Designing a minibinder against Methanosarcina serine acetyltransferase

The target is serine acetyltransferase from Methanosarcina, an enzyme of cysteine biosynthesis, and the sequence used here may cover just one domain. Its binding site is mostly helical, with aromatic and aliphatic side chains lying among lysines and arginines.

Target sequence: MSKVTIFFLNISFKLIFWYRISRYCYLKSKMTRRALVFIKYRQYLLGGNEIDYRAKLGKEIKFAHPSGVIIGAGVVIEDKVTIFQQTTFGSHGHKDEPKSYPTIKQGAIIYSGAKVIGGITVHENAVIGANSVVLIDVPKNSTAVGIPAKIIE

Starting binder, 71 residues: EDMYEFTFNLGDYEMTLKEFLANVEDFKEEGFGEEFEKFKEKLEELYKKGELSIDKVMEALVAFLEEVASQ

Folding the sequences together gives this model.
């Protein structure tokens, strides 16, 4: 295994490591405000990443290149999702909406630079193209690309 | 010593205390060596008393982070 591959695996592991710690402590009511801010700072120093402890991340999440990944508080990411660099999973900011954060279903692949915004669902094994702005539900096994993203076959 | 082989699950990862500490050890080179050693001593104390658990590890870690953040 090359030194470059080992380096990226270490950063990806550390990123999820600090998320898992903050998540565990949050669920056990043991997290303090100062410690939480410090953990967020550590994730930022690892590559400009921010994974909110309130987000729900499943098993076997792959950060292909753990740089500039932003995952907001209400985001749900299911098992075996692959996430590339410079991606954002966030709210559209409409506070009168009951669901404002996306759900990413099992096995989806989110390519670099994609912005997945709002209370939408990216379904199982869907593929989000690079630099896409996704504001609509994406059916399973389908691909969405563009700004704004549209489903392609 | 033997505390390093203590294992626990953090999410979908089973890890040893050795692996866990390796991920926190960066603080030694960032000027928090004394704080990090106190943190390790607390864990060793808990281990010797038979009180080491994932909950206690995390409690100690949060206290360590509070101390570091207060610098």
């Amino acid at each position: 295994m090359s030194k470059v591959t080992i380096f990226f695996l270490n950063i990806s592991f550390k990123l999820i490591f600090w998320y898992r710690i903050s998540r565990y402590c949050y669920l056990k009511s043991k997290m303090t405000r100062r410690a939480l801010v410090f953990i967020k700072y550590r994730q930022y120093l690892l590559g400009g990443n921010e994974i909110d402890y309130r987000a729900k991340l499943g098993k076997e999440i792959k950060f292909a290149h753990p740089s500039g990944v932003i995952i907001g508080a209400g985001v749900v990411i299911e098992d075996k999702v692959t996430i590339f660099q410079q991606t954002t999973f966030g709210s559209h900011g409409h506070k009168d909406e009951p669901k404002s954060y996306p759900t990413i279903k099992q096995g989806a692949i989110i390519y670099s630079g994609a912005k997945v915004i709002g209370g939408i669902t990216v379904h199982e094994n869907a593929v989000i193209g690079a630099n896409s702005v996704v504001l609509i539900d994406v059916p399973k096994n389908s691909t969405a690309v563009g700004i704004p993203a549209k489903i392609i076959e | 010593e033997d505390m390093y082989e203590f294992t626990f699950n953090l999410g979908d990862y089973e890890m040893t205390l050795k692996e866990f500490l390796a991920n926190v050890e960066d603080f030694k080179e960032e000027g928090f060596g004394e704080e990090f050693e106190k943190f390790k001593e607390k864990l060793e104390e808990l281990y010797k008393k038979g009180e080491l658990s994932i909950d206690k590890v995390m409690e100690a870690l949060v206290a360590f982070l509070e101390e570091v953040a207060s610098q």

All structures and binding effects described here are computed, and none has been measured at the bench. Each candidate carries mutations in the binder and is compared with the parent, meaning the best design so far.

1. M15L with E66N is predicted to bind more weakly. On binder strand 2, Met15 rests against target Phe17, which leucine only grazes. On helix 3, asparagine keeps Glu66's hydrogen bond to target Thr32 but loses the salt bridge to Arg34, and nearby packing thins. Either mutation could be responsible.

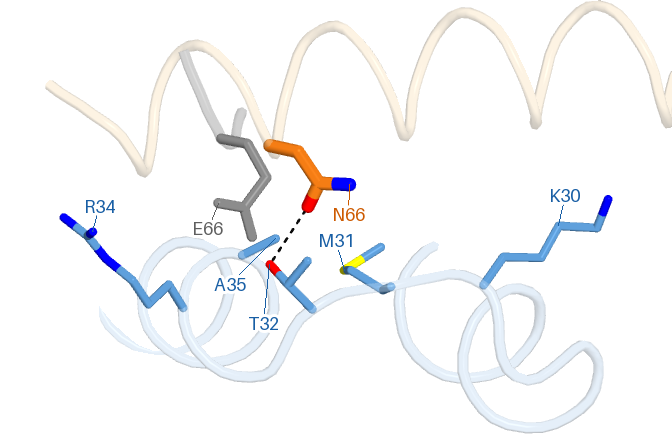
E66N near target Thr32 and Arg34, with the old side chain gray, the new one orange and target residues blue. Each close-up shows one of several predicted models, with close polar atoms joined by dashes; the text follows the consensus of the predictions, so the two can differ.

2. I54T leaves predicted binding about unchanged. Threonine at this helix 3 position lies against target Tyr24 as isoleucine does, suggesting that a smaller, more polar side chain can serve. The parent stays.

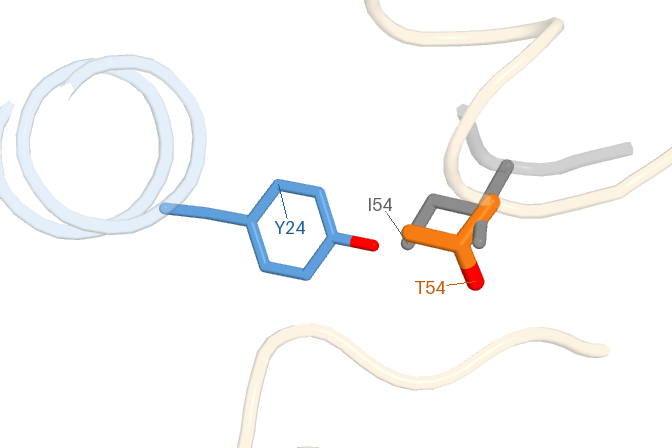
I54T beside target Tyr24.

3. With N23M and I54P, predicted affinity falls. On binder helix 1, methionine keeps Asn23's contacts with target Phe13 and Phe17 and adds Lys14. Proline, however, loses target Tyr24, and three other helix 3 residues each shed a contact. Proline may unsettle how that helix sits, though the pair cannot be separated.

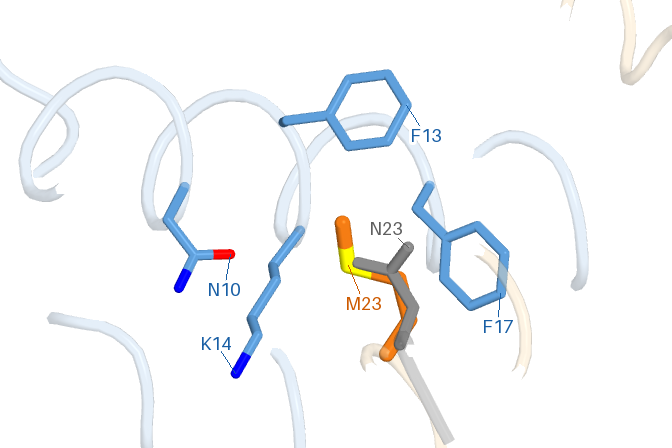
N23M with target Asn10, Phe13, Lys14 and Phe17.

4. I54V makes little difference to predicted binding and is not kept. Valine still reaches target Tyr24. Like threonine, it is beta-branched and smaller than isoleucine, so the extra length appears dispensable.

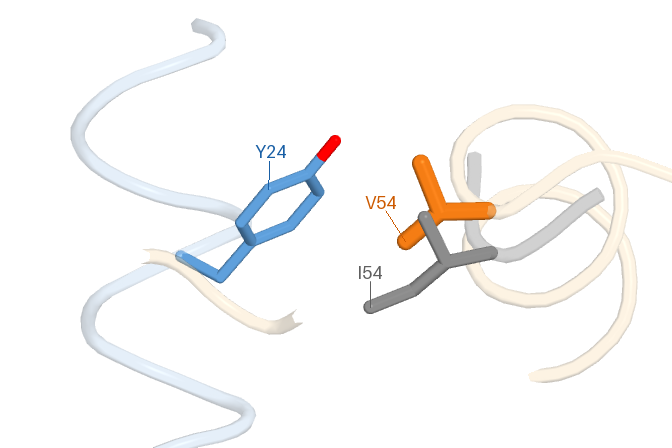
I54V next to target Tyr24.

5. M58F is predicted to bind much more weakly. Both side chains reach from binder helix 3 to target Ile21, Tyr24 and Cys25, while binder Val62 loses touch with target Thr32 in the mutant. That small difference hardly explains the drop. Perhaps a rigid ring fits poorly where flexible methionine can adapt.

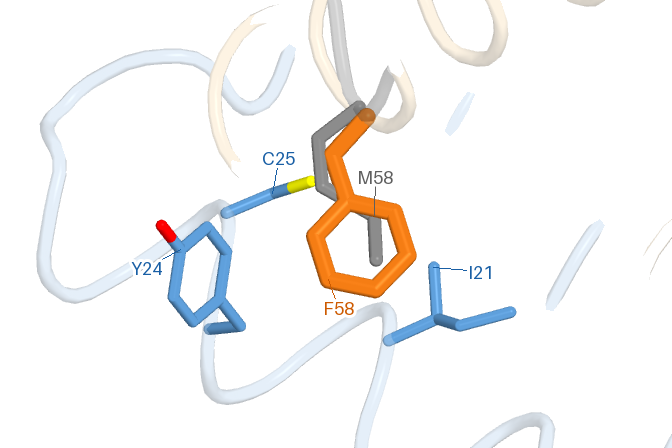
M58F among target Ile21, Tyr24 and Cys25.

6. For V68L, predicted affinity holds roughly steady. Either residue packs against target Phe38 from helix 3, and the larger leucine finds no new partner. Valine stays.

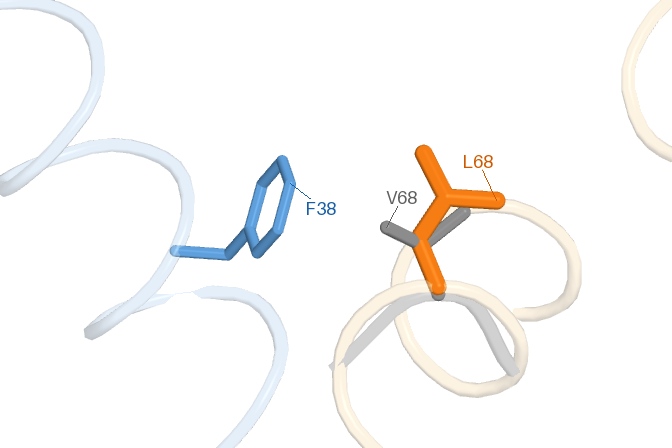
V68L beside target Phe38.

7. D26Q with L61W sharply reduces predicted binding. In the parent, Asp26 on helix 1 forms salt bridges with target Lys14 and Arg42, and Leu61 on helix 3 contacts target Ile21. The mutant cannot be placed reliably, so its contacts are unknown. Lost charge, crowding by tryptophan or both are plausible causes.

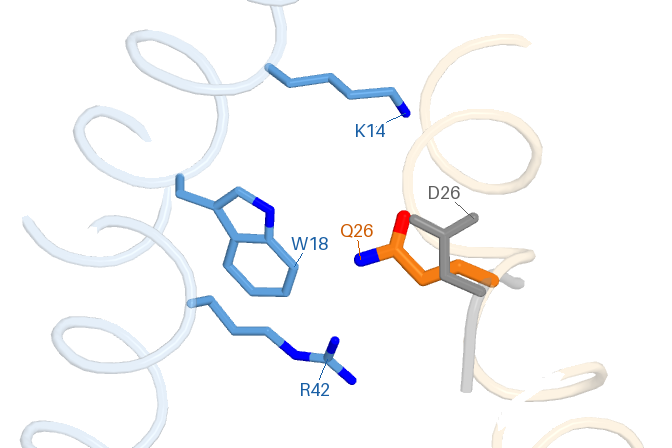
D26Q with target Lys14, Trp18 and Arg42.

8. F27I is predicted to bind more tightly and becomes the parent. From helix 1, isoleucine meets the same target residues as phenylalanine: Trp18, Phe38 and Arg42. The contacts alone do not explain the gain, but a compact aliphatic group may settle more easily among these bulky neighbours.

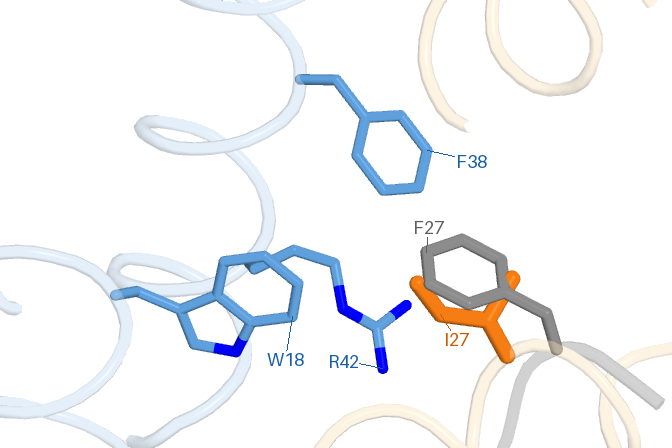
F27I among target Trp18, Phe38 and Arg42.

9. Predicted binding is essentially unchanged by L10M with F20I. In the parent, Leu10 on strand 1 touches target Phe17, Arg20 and Ile21, whereas methionine touches Tyr24. On binder helix 1, replacing Phe20 preserves contact with target Phe17 but gives up Ile21, while binder Val24 gains target Trp18. These exchanges may balance out, and neither mutation is kept.

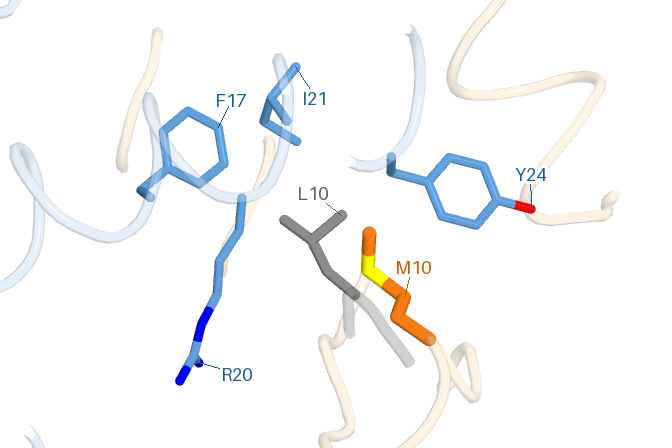
L10M with target Phe17, Arg20, Ile21 and Tyr24.

10. With Y13E and L65M, predicted affinity rises, and both join F27I in the parent. Binder Tyr13 on strand 2 only brushes target Ile16, and glutamate has no consistent partner. On helix 3, methionine retains Leu65's contacts with target Ala35, Phe38 and Ile39 but not Trp18. Binder Val24 takes over from Ile27 against that tryptophan, and two other helix 3 contacts disappear. None of this clearly explains the gain. Methionine may fit better, or the added negative charge may suit the basic site.

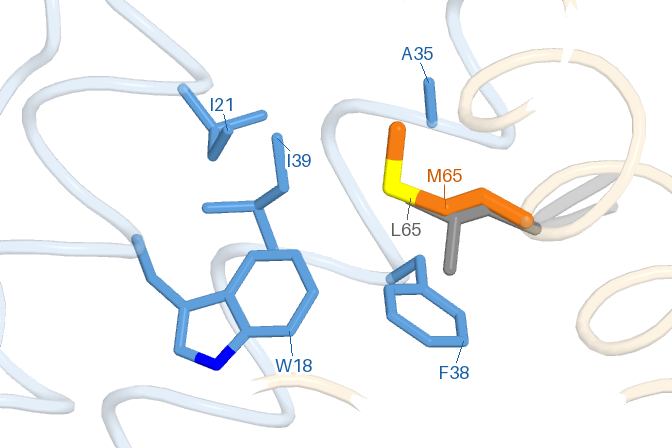
L65M with target Trp18, Ile21, Ala35, Phe38 and Ile39.

11. F20V with N23E reduces predicted binding. On binder helix 1, Asn23 touches only target Phe17 in this parent, while glutamate adds Phe13 and a salt bridge to Lys14. Valine loses Phe20's contact with target Ile21, and binder Leu10 loses target Phe17. Despite new contacts from binder Ile27 and Met65, valine may leave too much space unfilled, although a cost from glutamate cannot be excluded.

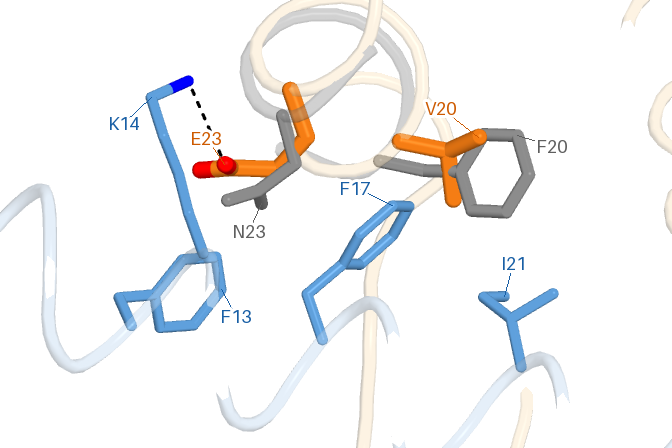
N23E and F20V with target Phe13, Lys14, Phe17 and Ile21.

12. G11E with D12G is predicted to bind about as tightly as the parent, which stays. In this binder loop, Gly11 has no regular partner, whereas glutamate lies against target Arg20, Arg23 and Tyr24. Replacing binder Asp12 nearly removes its contact with target Lys59. The added contacts bring no evident net benefit.

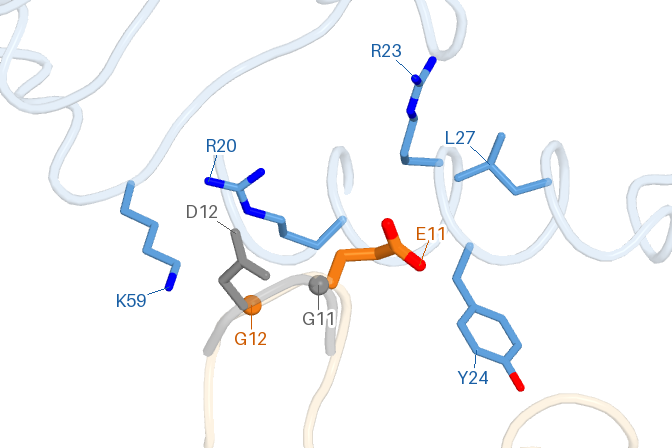
G11E and D12G near target Arg20, Arg23, Tyr24 and Lys59.

13. M15N makes predicted affinity fall steeply. Binder Met15 on strand 2 packs against target Phe17, and the mutant has no dependable bound arrangement to compare. A short, polar amide is probably a poor substitute for methionine against an aromatic ring, and it could also disturb the binder's own packing.

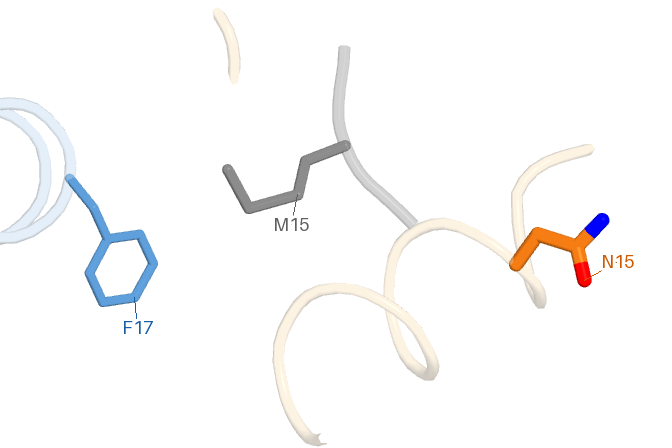
M15N, laid onto the parent's pose, beside target Phe17.

14. D12G alone has little effect on predicted binding and is not carried forward. The loop again all but loses target Lys59. With the mutation now isolated, that contact appears to contribute little.

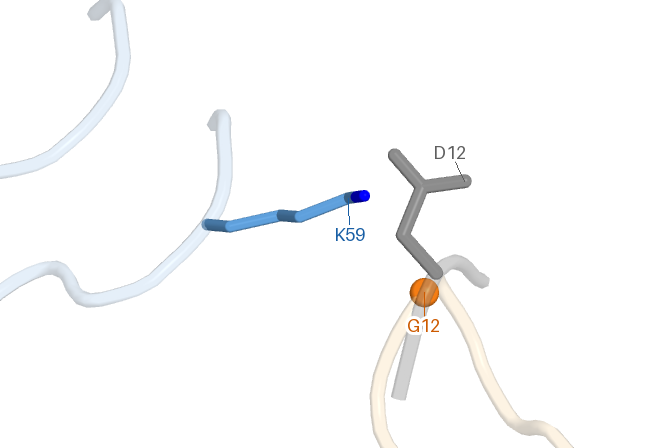
D12G near target Lys59.

15. V62F with A69M leaves predicted affinity about level, so the parent stays. On binder helix 3, Val62 only skims the target, while phenylalanine rests on target Cys25. Methionine keeps Ala69's contact with target Arg34 and adds Phe38. Elsewhere, binder helix 1 gains contacts while Ile54 and Met65 each lose one, so the added bulk may simply redistribute the packing.

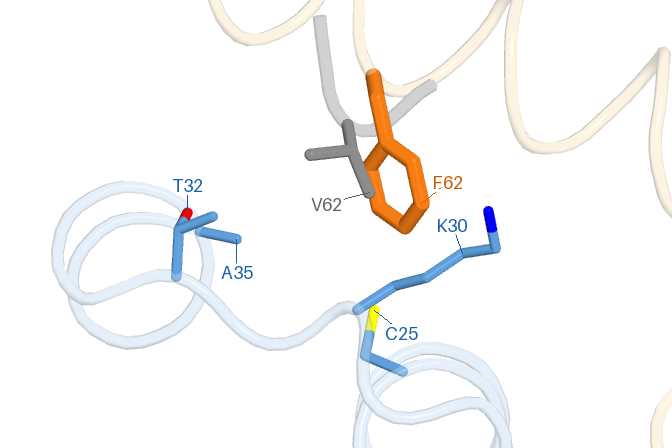
V62F with target Cys25, Lys30, Thr32 and Ala35.

16. F20M with E30I is predicted to bind more weakly. Both sit on binder helix 1. Methionine keeps target Phe17 but loses Ile21, and isoleucine cannot form Glu30's salt bridge to target Arg42. Candidate 9 tolerates the same loss of Ile21 contact, which makes the salt bridge the likelier cause without proving it.

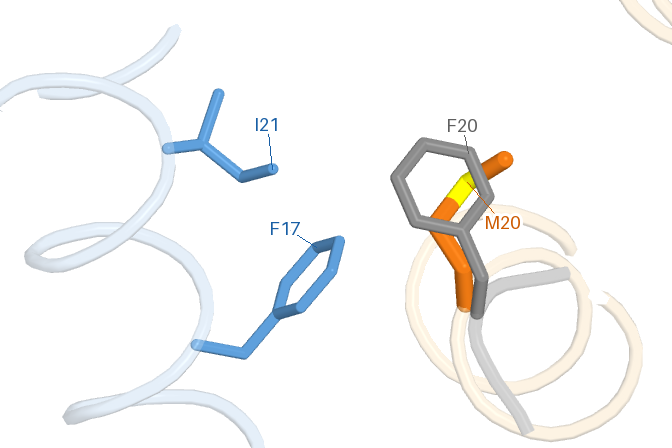
F20M beside target Phe17 and Ile21.

The best design is candidate 10, which carries Y13E, F27I and L65M and is predicted to bind much more tightly than the starting binder.

Final sequence: EDMYEFTFNLGDEEMTLKEFLANVEDIKEEGFGEEFEKFKEKLEELYKKGELSIDKVMEALVAFMEEVASQ

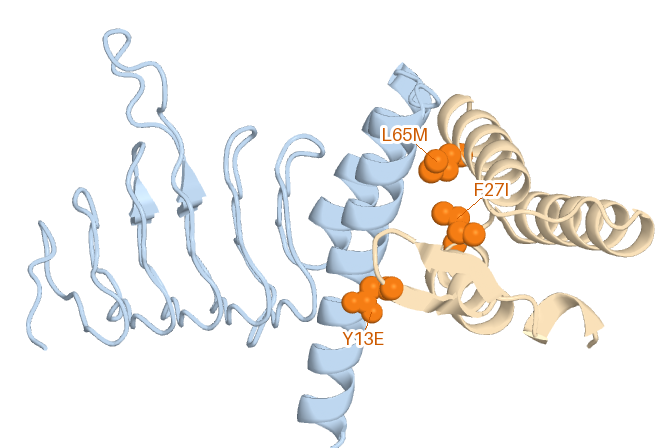
The final complex, with the target pale blue, the binder pale orange and the side chains changed by Y13E, F27I and L65M as orange spheres.

For this target, the predictions favor a hydrophobic face supported by acidic residues. Binder Leu10, Met15, Phe20 and Val24 cover target Phe17, binder Met58 and Leu61 meet target Ile21, and binder Ile27, Met65 and Val68 gather around target Phe38. Single mutations give the clearest preferences: methionine over asparagine at binder position 15, methionine over phenylalanine at 58, and isoleucine over phenylalanine at 27. Glu13 and Met65 are supported only as a pair.

The predictions also favor keeping binder Asp26, Glu30 and Glu66 near the target's Lys14, Arg42 and Arg34, although each is replaced only alongside another mutation. Binder positions 12, 54 and 68 tolerate some variation. The changes to avoid are a short polar residue at 15, phenylalanine at 27 or 58 and, less certainly, proline at 54, tryptophan at 61, valine at 20 or removal of those acidic side chains.